Tuning an antibody against a glutaredoxin domain

The target, a glutaredoxin domain-containing protein from Actinomycetota: MARDVVLYVEQPGSMEGTQTEEFLREMGVNFTIRNIADGDEKAVAELERLEASTTPVTVAGDEVIVGFDRERLEKLAKS

The starting antibody Fv, with its heavy and light variable domains: VH: QVQLQESGPGLVAPSQSLSITCTVSGFSLTSLFINWVRQPPGKGLEWLGMIDTGGGTLYNSALKSRLSISKDNSKSQVFLKMNSLHTDDTARYYCARQSVTGLSYWGQGTTVTVSS VL: DIVLTQSPASLSASVGETVTITCRASGNIKSFLAWYQQKQGKSPQLLVYYASLLRDGVPSRFSGSGSGTQYSLKINSLQPDDFGSYYCQHRDDGFTFGGGTKLEIK

Co-folded model of the target and the binder:
Amino acid sequence: MARDVVLYVEQPGSMEGTQTEEFLREMGVNFTIRNIADGDEKAVAELERLEASTTPVTVAGDEVIVGFDRERLEKLAKS
Amino acid sequence: QVQLQESGPGLVAPSQSLSITCTVSGFSLTSLFINWVRQPPGKGLEWLGMIDTGGGTLYNSALKSRLSISKDNSKSQVFLKMNSLHTDDTARYYCARQSVTGLSYWGQGTTVTVSS
Amino acid sequence: DIVLTQSPASLSASVGETVTITCRASGNIKSFLAWYQQKQGKSPQLLVYYASLLRDGVPSRFSGSGSGTQYSLKINSLQPDDFGSYYCQHRDDGFTFGGGTKLEIK
Repeated sequence: MARDVVLYVEQPGSMEGTQTEEFLREMGVNFTIRNIADGDEKAVAELERLEASTTPVTVAGDEVIVGFDRERLEKLAKS
Repeated sequence: QVQLQESGPGLVAPSQSLSITCTVSGFSLTSLFINWVRQPPGKGLEWLGMIDTGGGTLYNSALKSRLSISKDNSKSQVFLKMNSLHTDDTARYYCARQSVTGLSYWGQGTTVTVSS
Repeated sequence: DIVLTQSPASLSASVGETVTITCRASGNIKSFLAWYQQKQGKSPQLLVYYASLLRDGVPSRFSGSGSGTQYSLKINSLQPDDFGSYYCQHRDDGFTFGGGTKLEIK
């Protein structure tokens, strides 16, 4: 099974959200985007469970990456 | 059991400095942002500033020159300092935990009176 | 800086009535608006986020609406527990609160 990666964003208008999405795409990562600004209540609940104060947040298994963290995102892509 | 509790001086003279401590439990200051909000008697809420997980700060632009927010992650404490106090700085001061939806948990606040 | 203007500043209403409180922003805030309730002597409580989404546990008789620069909180069938002050709040780089609306029992 392909690795389940979810990218949580607040769009439009987030530069870090855009950077993270474009980077994951460039690295060939298969991921789902959840935009909490669209009223995605389940995504909001998940971010509250993860104790996040802001977006973007990239989740893969136990890995939770807050913001555009190039080094951690690279490791995720090469896993 | 998320909890935030403010502790402050109660009474402070004008022109002096205010220091308030927010002690948190049930979560880590390395995970969530803390905001400061005040409320003068009989008046509305005024955001003062915030501190992020890495120690970065933002302040209310009207008060920025007098405010300083810092924290000690190991003690689970956030500190608010305000310089050059005026009598209209009399208020109840709150700390609040930030989530993606807003300020989801608040302390009960501490009253600071600025008077000679 | 965004300024939020609430109206009315205060209103009186009876149990069972429906009221609407408004919040006007000085610029487009793209539905990044929250509503808070503060009962007398208590800390504020988050009710609504992203203009229209209810925090878990908030009764469905509360509803938020609006977009752009105009936002409203509607409370249907007022209950005794609903009286207090209401604040809108915008989040961008920093935070801004509206001036508040005091809802009193008639």

The site combines a helix, running through target residues E41, V44, L47 and E48, with loops carrying E10, I36 to G39 and E51 to T54. It mixes acidic side chains with small hydrophobic patches. At the start, the heavy chain grips the loop around A52 and S53, while the light chain covers E10, the I36 loop and the beginning of the helix.

Numbering is sequential along each chain. Antibody residues are marked heavy or light, and unmarked residues are the target's. Every structure and binding effect here comes from computation, not experiment. Each variant is built on, and compared with, the best design so far: the current lead.

1. Should we worry that light Y49F with light L53R might wreck binding? Prediction: Yes, binding is expected to worsen. In the starting design, light Y49, a framework residue, rests against V44, and light L53 in CDR-L2 lies on G39 and E41. An arginine near E41 sounds attractive, but the variant has no reliable modelled pose, and the two mutations cannot be separated. The starting design remains the lead.

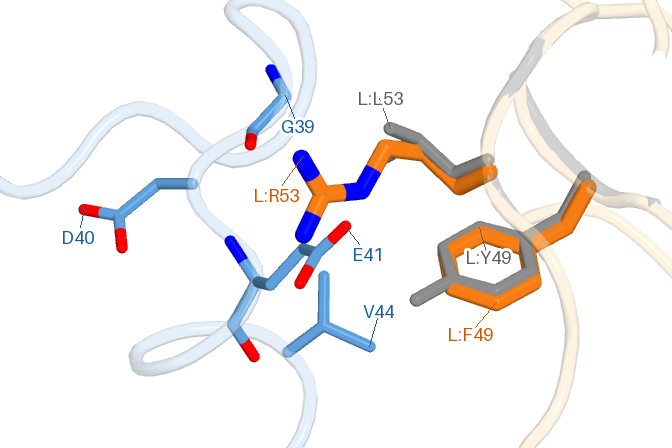
Light Y49F and L53R laid onto the earlier pose near G39, D40, E41 and V44, with old side chains gray, new ones orange and target residues blue. Throughout, dashed lines are the polar contacts of just the one model drawn; the description keeps to bonds found in a majority of the models.

2. Do heavy F27W and heavy Q98D help or hurt? Prediction: They hurt badly. Heavy F27 in CDR-H1 only grazes E51, whereas heavy Q98 in CDR-H3 packs and hydrogen bonds with S53. The variant cannot be placed with confidence. Aspartate shortens that side chain and brings negative charge to an acidic site, a plausible cause, though the bulky tryptophan may also matter.

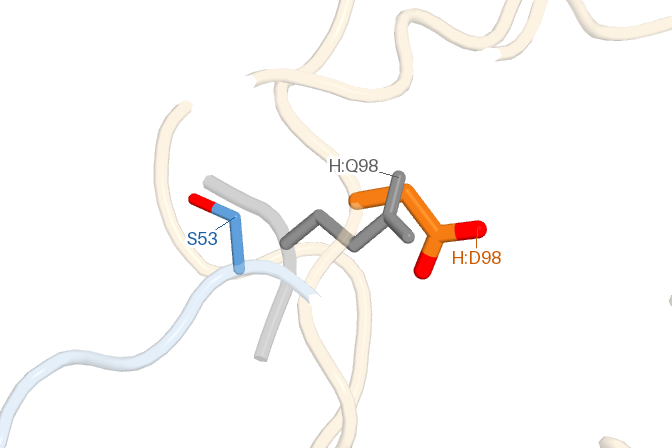
Heavy Q98D beside target S53.

3. Would the light L53A variant bind less well than the current lead? Prediction: No, about as well. Alanine gives up the leucine's contacts with G39 and E41, while light Y50 gains packing against E10. The leucine therefore seems dispensable in this pose, but removing it brings no advantage, so it stays.

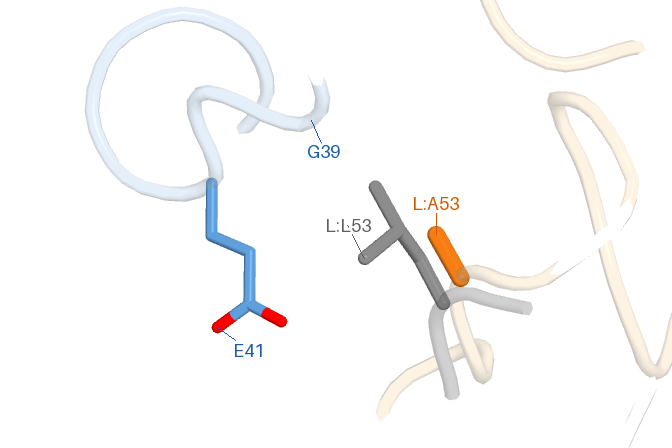
Light L53A with target G39 and E41.

4. Is the variant with heavy F33A and light Y49F worse at binding? Prediction: No, it is comparable. Heavy position 33 loses its ring's packing on S53 and T54 but keeps its backbone hydrogen bond to S53. Light F49 touches E48 as well as V44. The pose shifts, with heavy R97 gaining a salt bridge to E51 and heavy V100 leaving I36. Gains and losses may be cancelling, and neither mutation is kept.

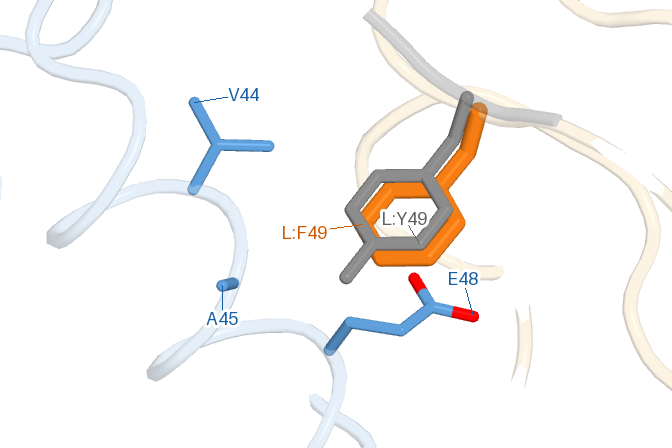
Light Y49F near V44, A45 and E48, with the old binder laid onto the new pose.

5. Do light Y50E and light L53F make a stronger binder? Prediction: No, a much weaker one. Light Y50 in CDR-L2 hydrogen bonds to E10 and packs on I36. Glutamate removes the ring and puts a negative charge where an acid was the partner. No dependable pose emerges. Repulsion is a reasonable guess, but the phenylalanine replacing light L53 over G39 and E41 could contribute.

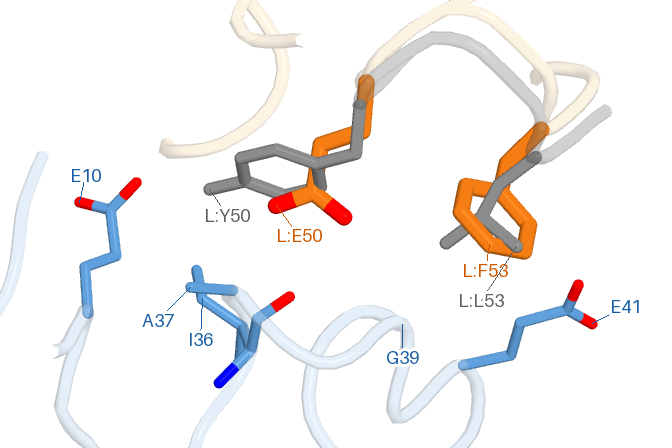
Light Y50E and L53F near E10, I36, A37, G39 and E41.

6. Is light F32V with light R91Y a gain or a loss for binding? Prediction: Seemingly a large loss. Light F32 in CDR-L1 covers A37, and light R91 in CDR-L3 forms a salt bridge with E10. Valine has less reach and tyrosine has no positive charge, so both interactions are at risk. With the variant's position uncertain, neither mutation can be singled out.

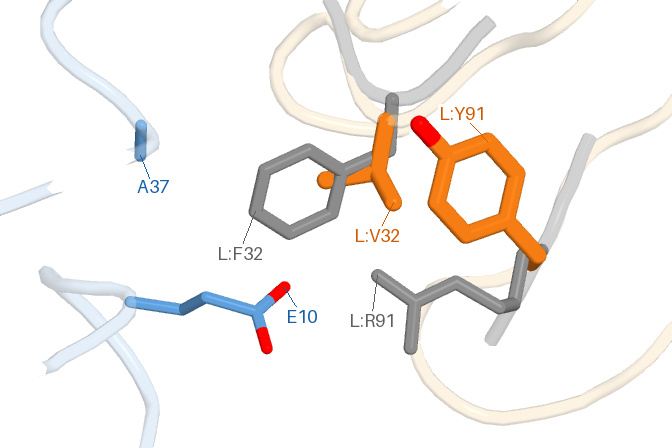
Light F32V and R91Y with target E10 and A37.

7. Is there reason to fear that light L53Y will spoil binding? Prediction: No, it seems to leave binding alone. The tyrosine keeps contact with G39, trades E41 for D38 and hydrogen bonds to the D38 backbone. This position apparently accepts both small and large neutral side chains, and a new hydrogen bond need not bring a net gain. The lead is unchanged.

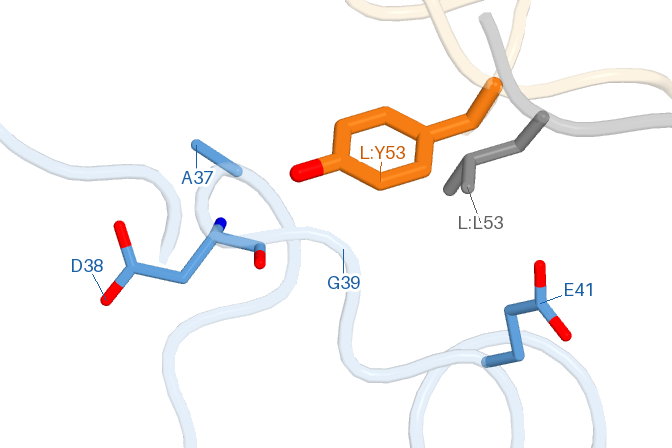
Light L53Y near A37, D38, G39 and E41.

8. Does pairing heavy F27Y with light Y49L help or hurt? Prediction: It helps a great deal. Where the phenylalanine hardly reached E51, heavy Y27 packs against it and donates a hydrogen bond, a job suited to the added hydroxyl. Heavy R97 also engages E51, through a salt bridge and a bond to its backbone, while heavy L32 lets go of that loop. Light L49 rests on E48 instead of V44. The tighter hold on E51 may explain the gain, although the mutations arrive together. Both enter the new lead.

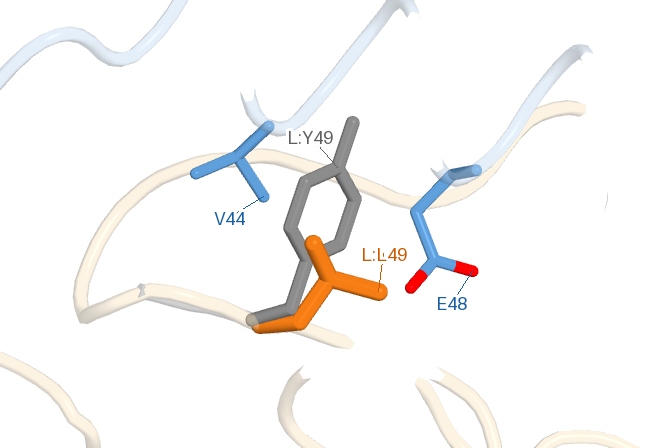
Light Y49L near V44 and E48, with the old binder laid onto the new pose.

9. Would the light L49Y reversion bind less well than the current lead? Prediction: Yes, far less well. The tyrosine loses the leucine's packing on E48 and only brushes V44. The pose shifts: heavy V100 gains I36 but loses its backbone bond with A52, and E51 loses both the heavy Y27 hydrogen bond and the heavy R97 salt bridge. In this design, the light-chain leucine appears to support a pose that lets the heavy chain hold E51, and it stays.

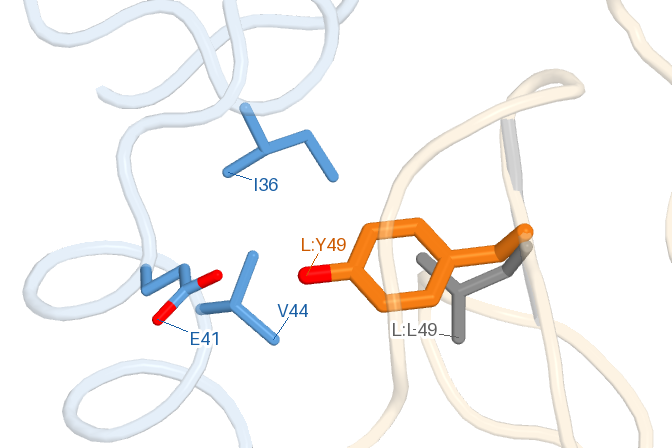
Light L49Y near I36, E41 and V44, with the old binder laid onto the new pose.

10. Is the variant with heavy G102H and heavy S104D worse at binding? Prediction: No, it is better. Neither original CDR-H3 residue makes steady contact with the target. Heavy H102 now packs on E48 and hydrogen bonds to it, which glycine has no side chain to do. Heavy D104 sits close to the same acid, normally an unfavorable arrangement. Heavy Q98 and heavy S99 gain bonds to the backbone of S53 and A52, while heavy F33 and heavy R97 lose bonds involving the backbone of this region. The histidine is the likelier contributor, but it is not tested alone. Both mutations are carried forward.

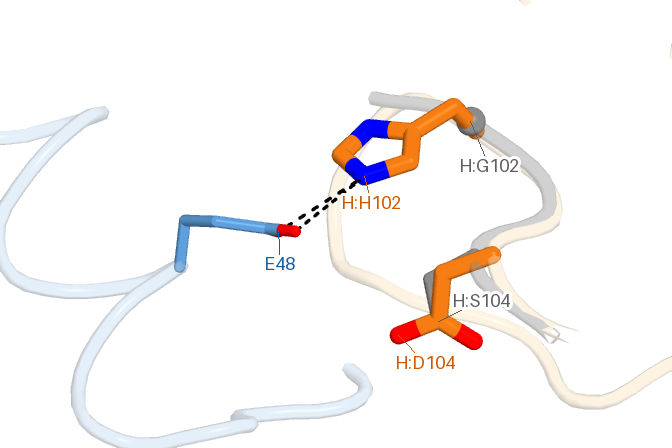
Heavy G102H and S104D around target E48.

11. Is the light L53K variant a stronger binder? Prediction: No, it is far weaker. In the current lead, light L53 lies against the helix at E41, V44 and A45. With lysine, there is no trustworthy pose. A charged group may be a poor fit over the hydrophobic V44 and A45, even with a glutamate nearby.

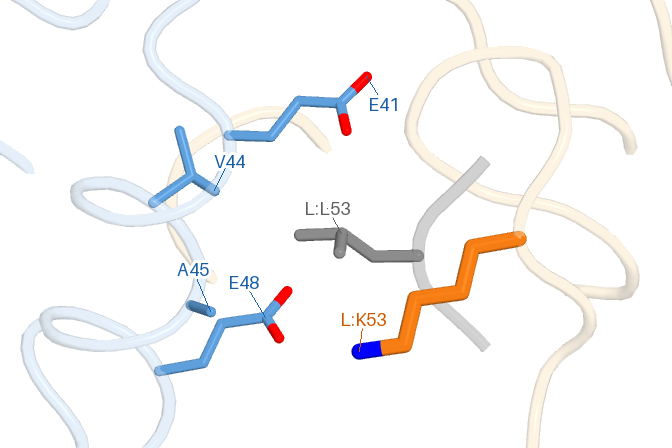
Light L53K near E41, V44, A45 and E48.

12. Should heavy D104M with light Y50R count as a gain or a loss? Prediction: Seemingly a heavy loss. Methionine removes the like charge beside E48. Light Y50, however, now hydrogen bonds to the backbone of I36 and G39 and packs on G39, E41 and V44, a fit that flexible arginine may not reproduce. The variant's placement is unresolved, so the value of removing the aspartate remains unknown.

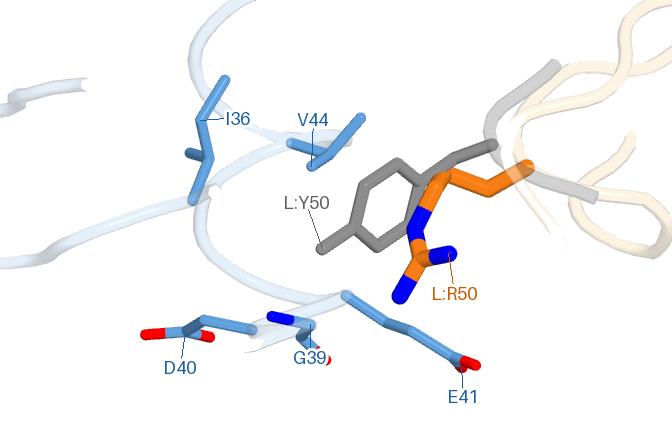
Light Y50R near I36, G39, D40, E41 and V44.

13. Need we worry about heavy H102N with light K30N? Prediction: No, binding looks unchanged. Heavy N102 keeps the hydrogen bond to E48 without the histidine's packing, suggesting that a donor matters more here than a ring. Light K30 in CDR-L1 only skims A37, and its replacement makes no lasting contact. The lead stays as it is.

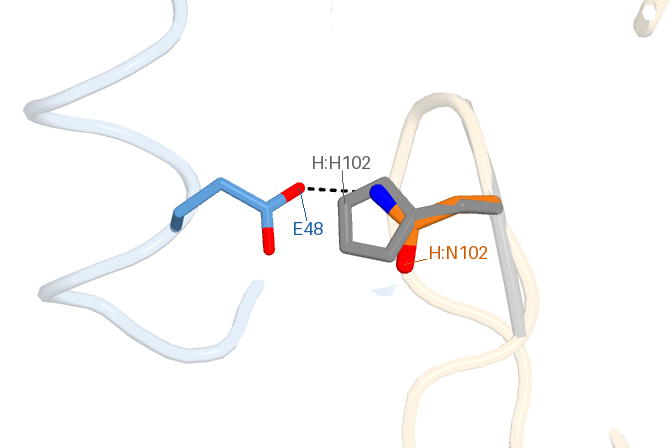
Heavy H102N beside target E48.

14. Do light L53R and light R91K help or hurt? Prediction: They hurt severely. The first puts charge where leucine covers E41, V44 and A45. The second keeps the charge facing E10 but shortens its reach and loses arginine's forked hydrogen-bonding group. The model settles on no convincing pose. Either could be responsible, though every variant with a positive charge at light position 53 has fared poorly.

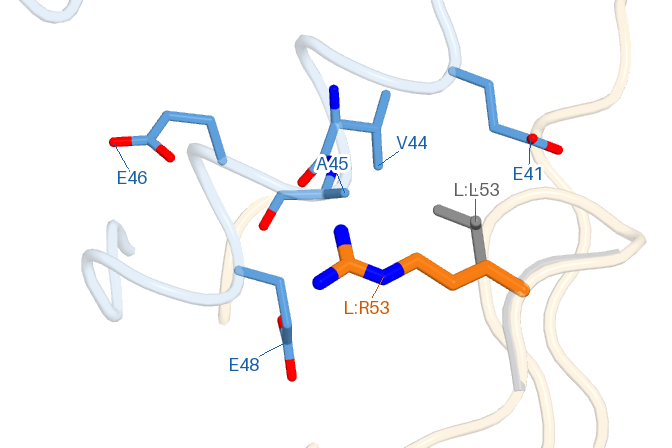
Light L53R laid onto the earlier pose near E41, V44, A45, E46 and E48.

15. Would light L49Y, made on the current lead, bind less well? Prediction: No, it would bind better. The tyrosine keeps the leucine's contact with E48 and adds V44. This same mutation was very costly in variant 9, and the only sequence differences are heavy H102 and heavy D104. Together they may steady the pose enough for the larger ring to lie across the helix. The tyrosine joins the lead.

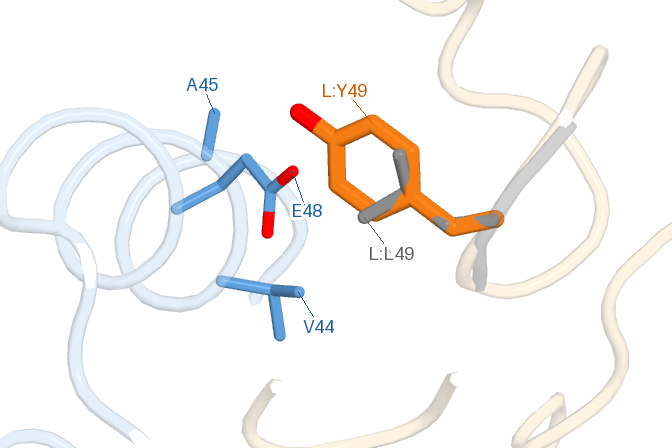
Light L49Y with target V44, A45 and E48.

16. Is the heavy F33Y variant worse at binding than the current lead? Prediction: No, the two are comparable. Both rings pack on S53 and T54, and the added hydroxyl finds no hydrogen-bond partner on the target. Phenylalanine stays.

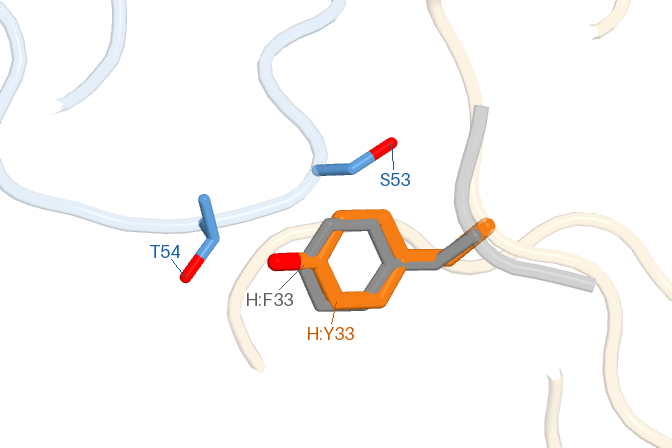
Heavy F33Y against target S53 and T54.

The best design overall is variant 15: VH: QVQLQESGPGLVAPSQSLSITCTVSGYSLTSLFINWVRQPPGKGLEWLGMIDTGGGTLYNSALKSRLSISKDNSKSQVFLKMNSLHTDDTARYYCARQSVTHLDYWGQGTTVTVSS VL: DIVLTQSPASLSASVGETVTITCRASGNIKSFLAWYQQKQGKSPQLLVYYASLLRDGVPSRFSGSGSGTQYSLKINSLQPDDFGSYYCQHRDDGFTFGGGTKLEIK

It carries heavy F27Y, G102H and S104D, with the light chain back at its starting sequence. It is predicted to bind far better than the starting design, and its modelled interface is confident.

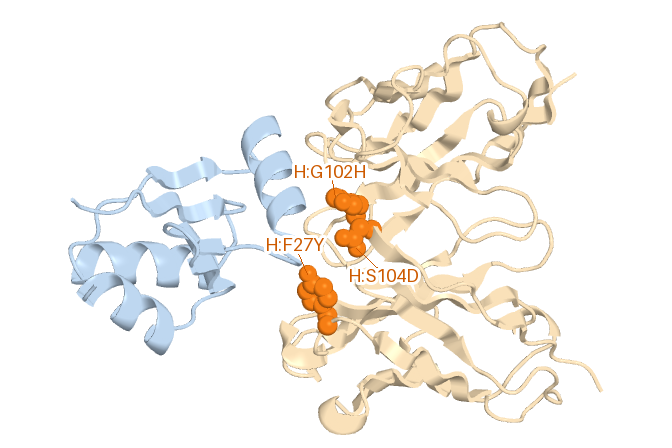
The whole final complex, with the target pale blue, the binder pale orange and side chains that differ from the start as orange spheres.

For this target, the predictions favor giving the acidic residues well-placed partners. E51 takes a tyrosine hydroxyl at heavy 27 and an arginine at heavy 97, and E10 takes an arginine at light 91. E48 takes hydrogen bonds from heavy S99 and a donor at heavy 102, where histidine and asparagine both appear to serve. Heavy D104 accompanies a gain but has no demonstrated benefit of its own.

Around these polar contacts, the models favor neutral packing. Heavy V100 sits on L47, A52 and T54, and it joins heavy Q98 and S99 in hydrogen bonding along the A52–S53 loop. Light F32 covers E10, I36 and A37, while light Y50 ties the I36 loop to the helix. Light 49 prefers tyrosine with heavy H102 and D104 present, and leucine in the preceding lead. Heavy 33 accepts either phenylalanine or tyrosine.

The predictions argue against adding positive charge simply because the site is acidic, especially at light 53, where leucine suits the final pose. Variants with a charged residue at light 50, aspartate at heavy 98 or a replacement for light R91 also fare poorly, though each is tested only alongside another mutation.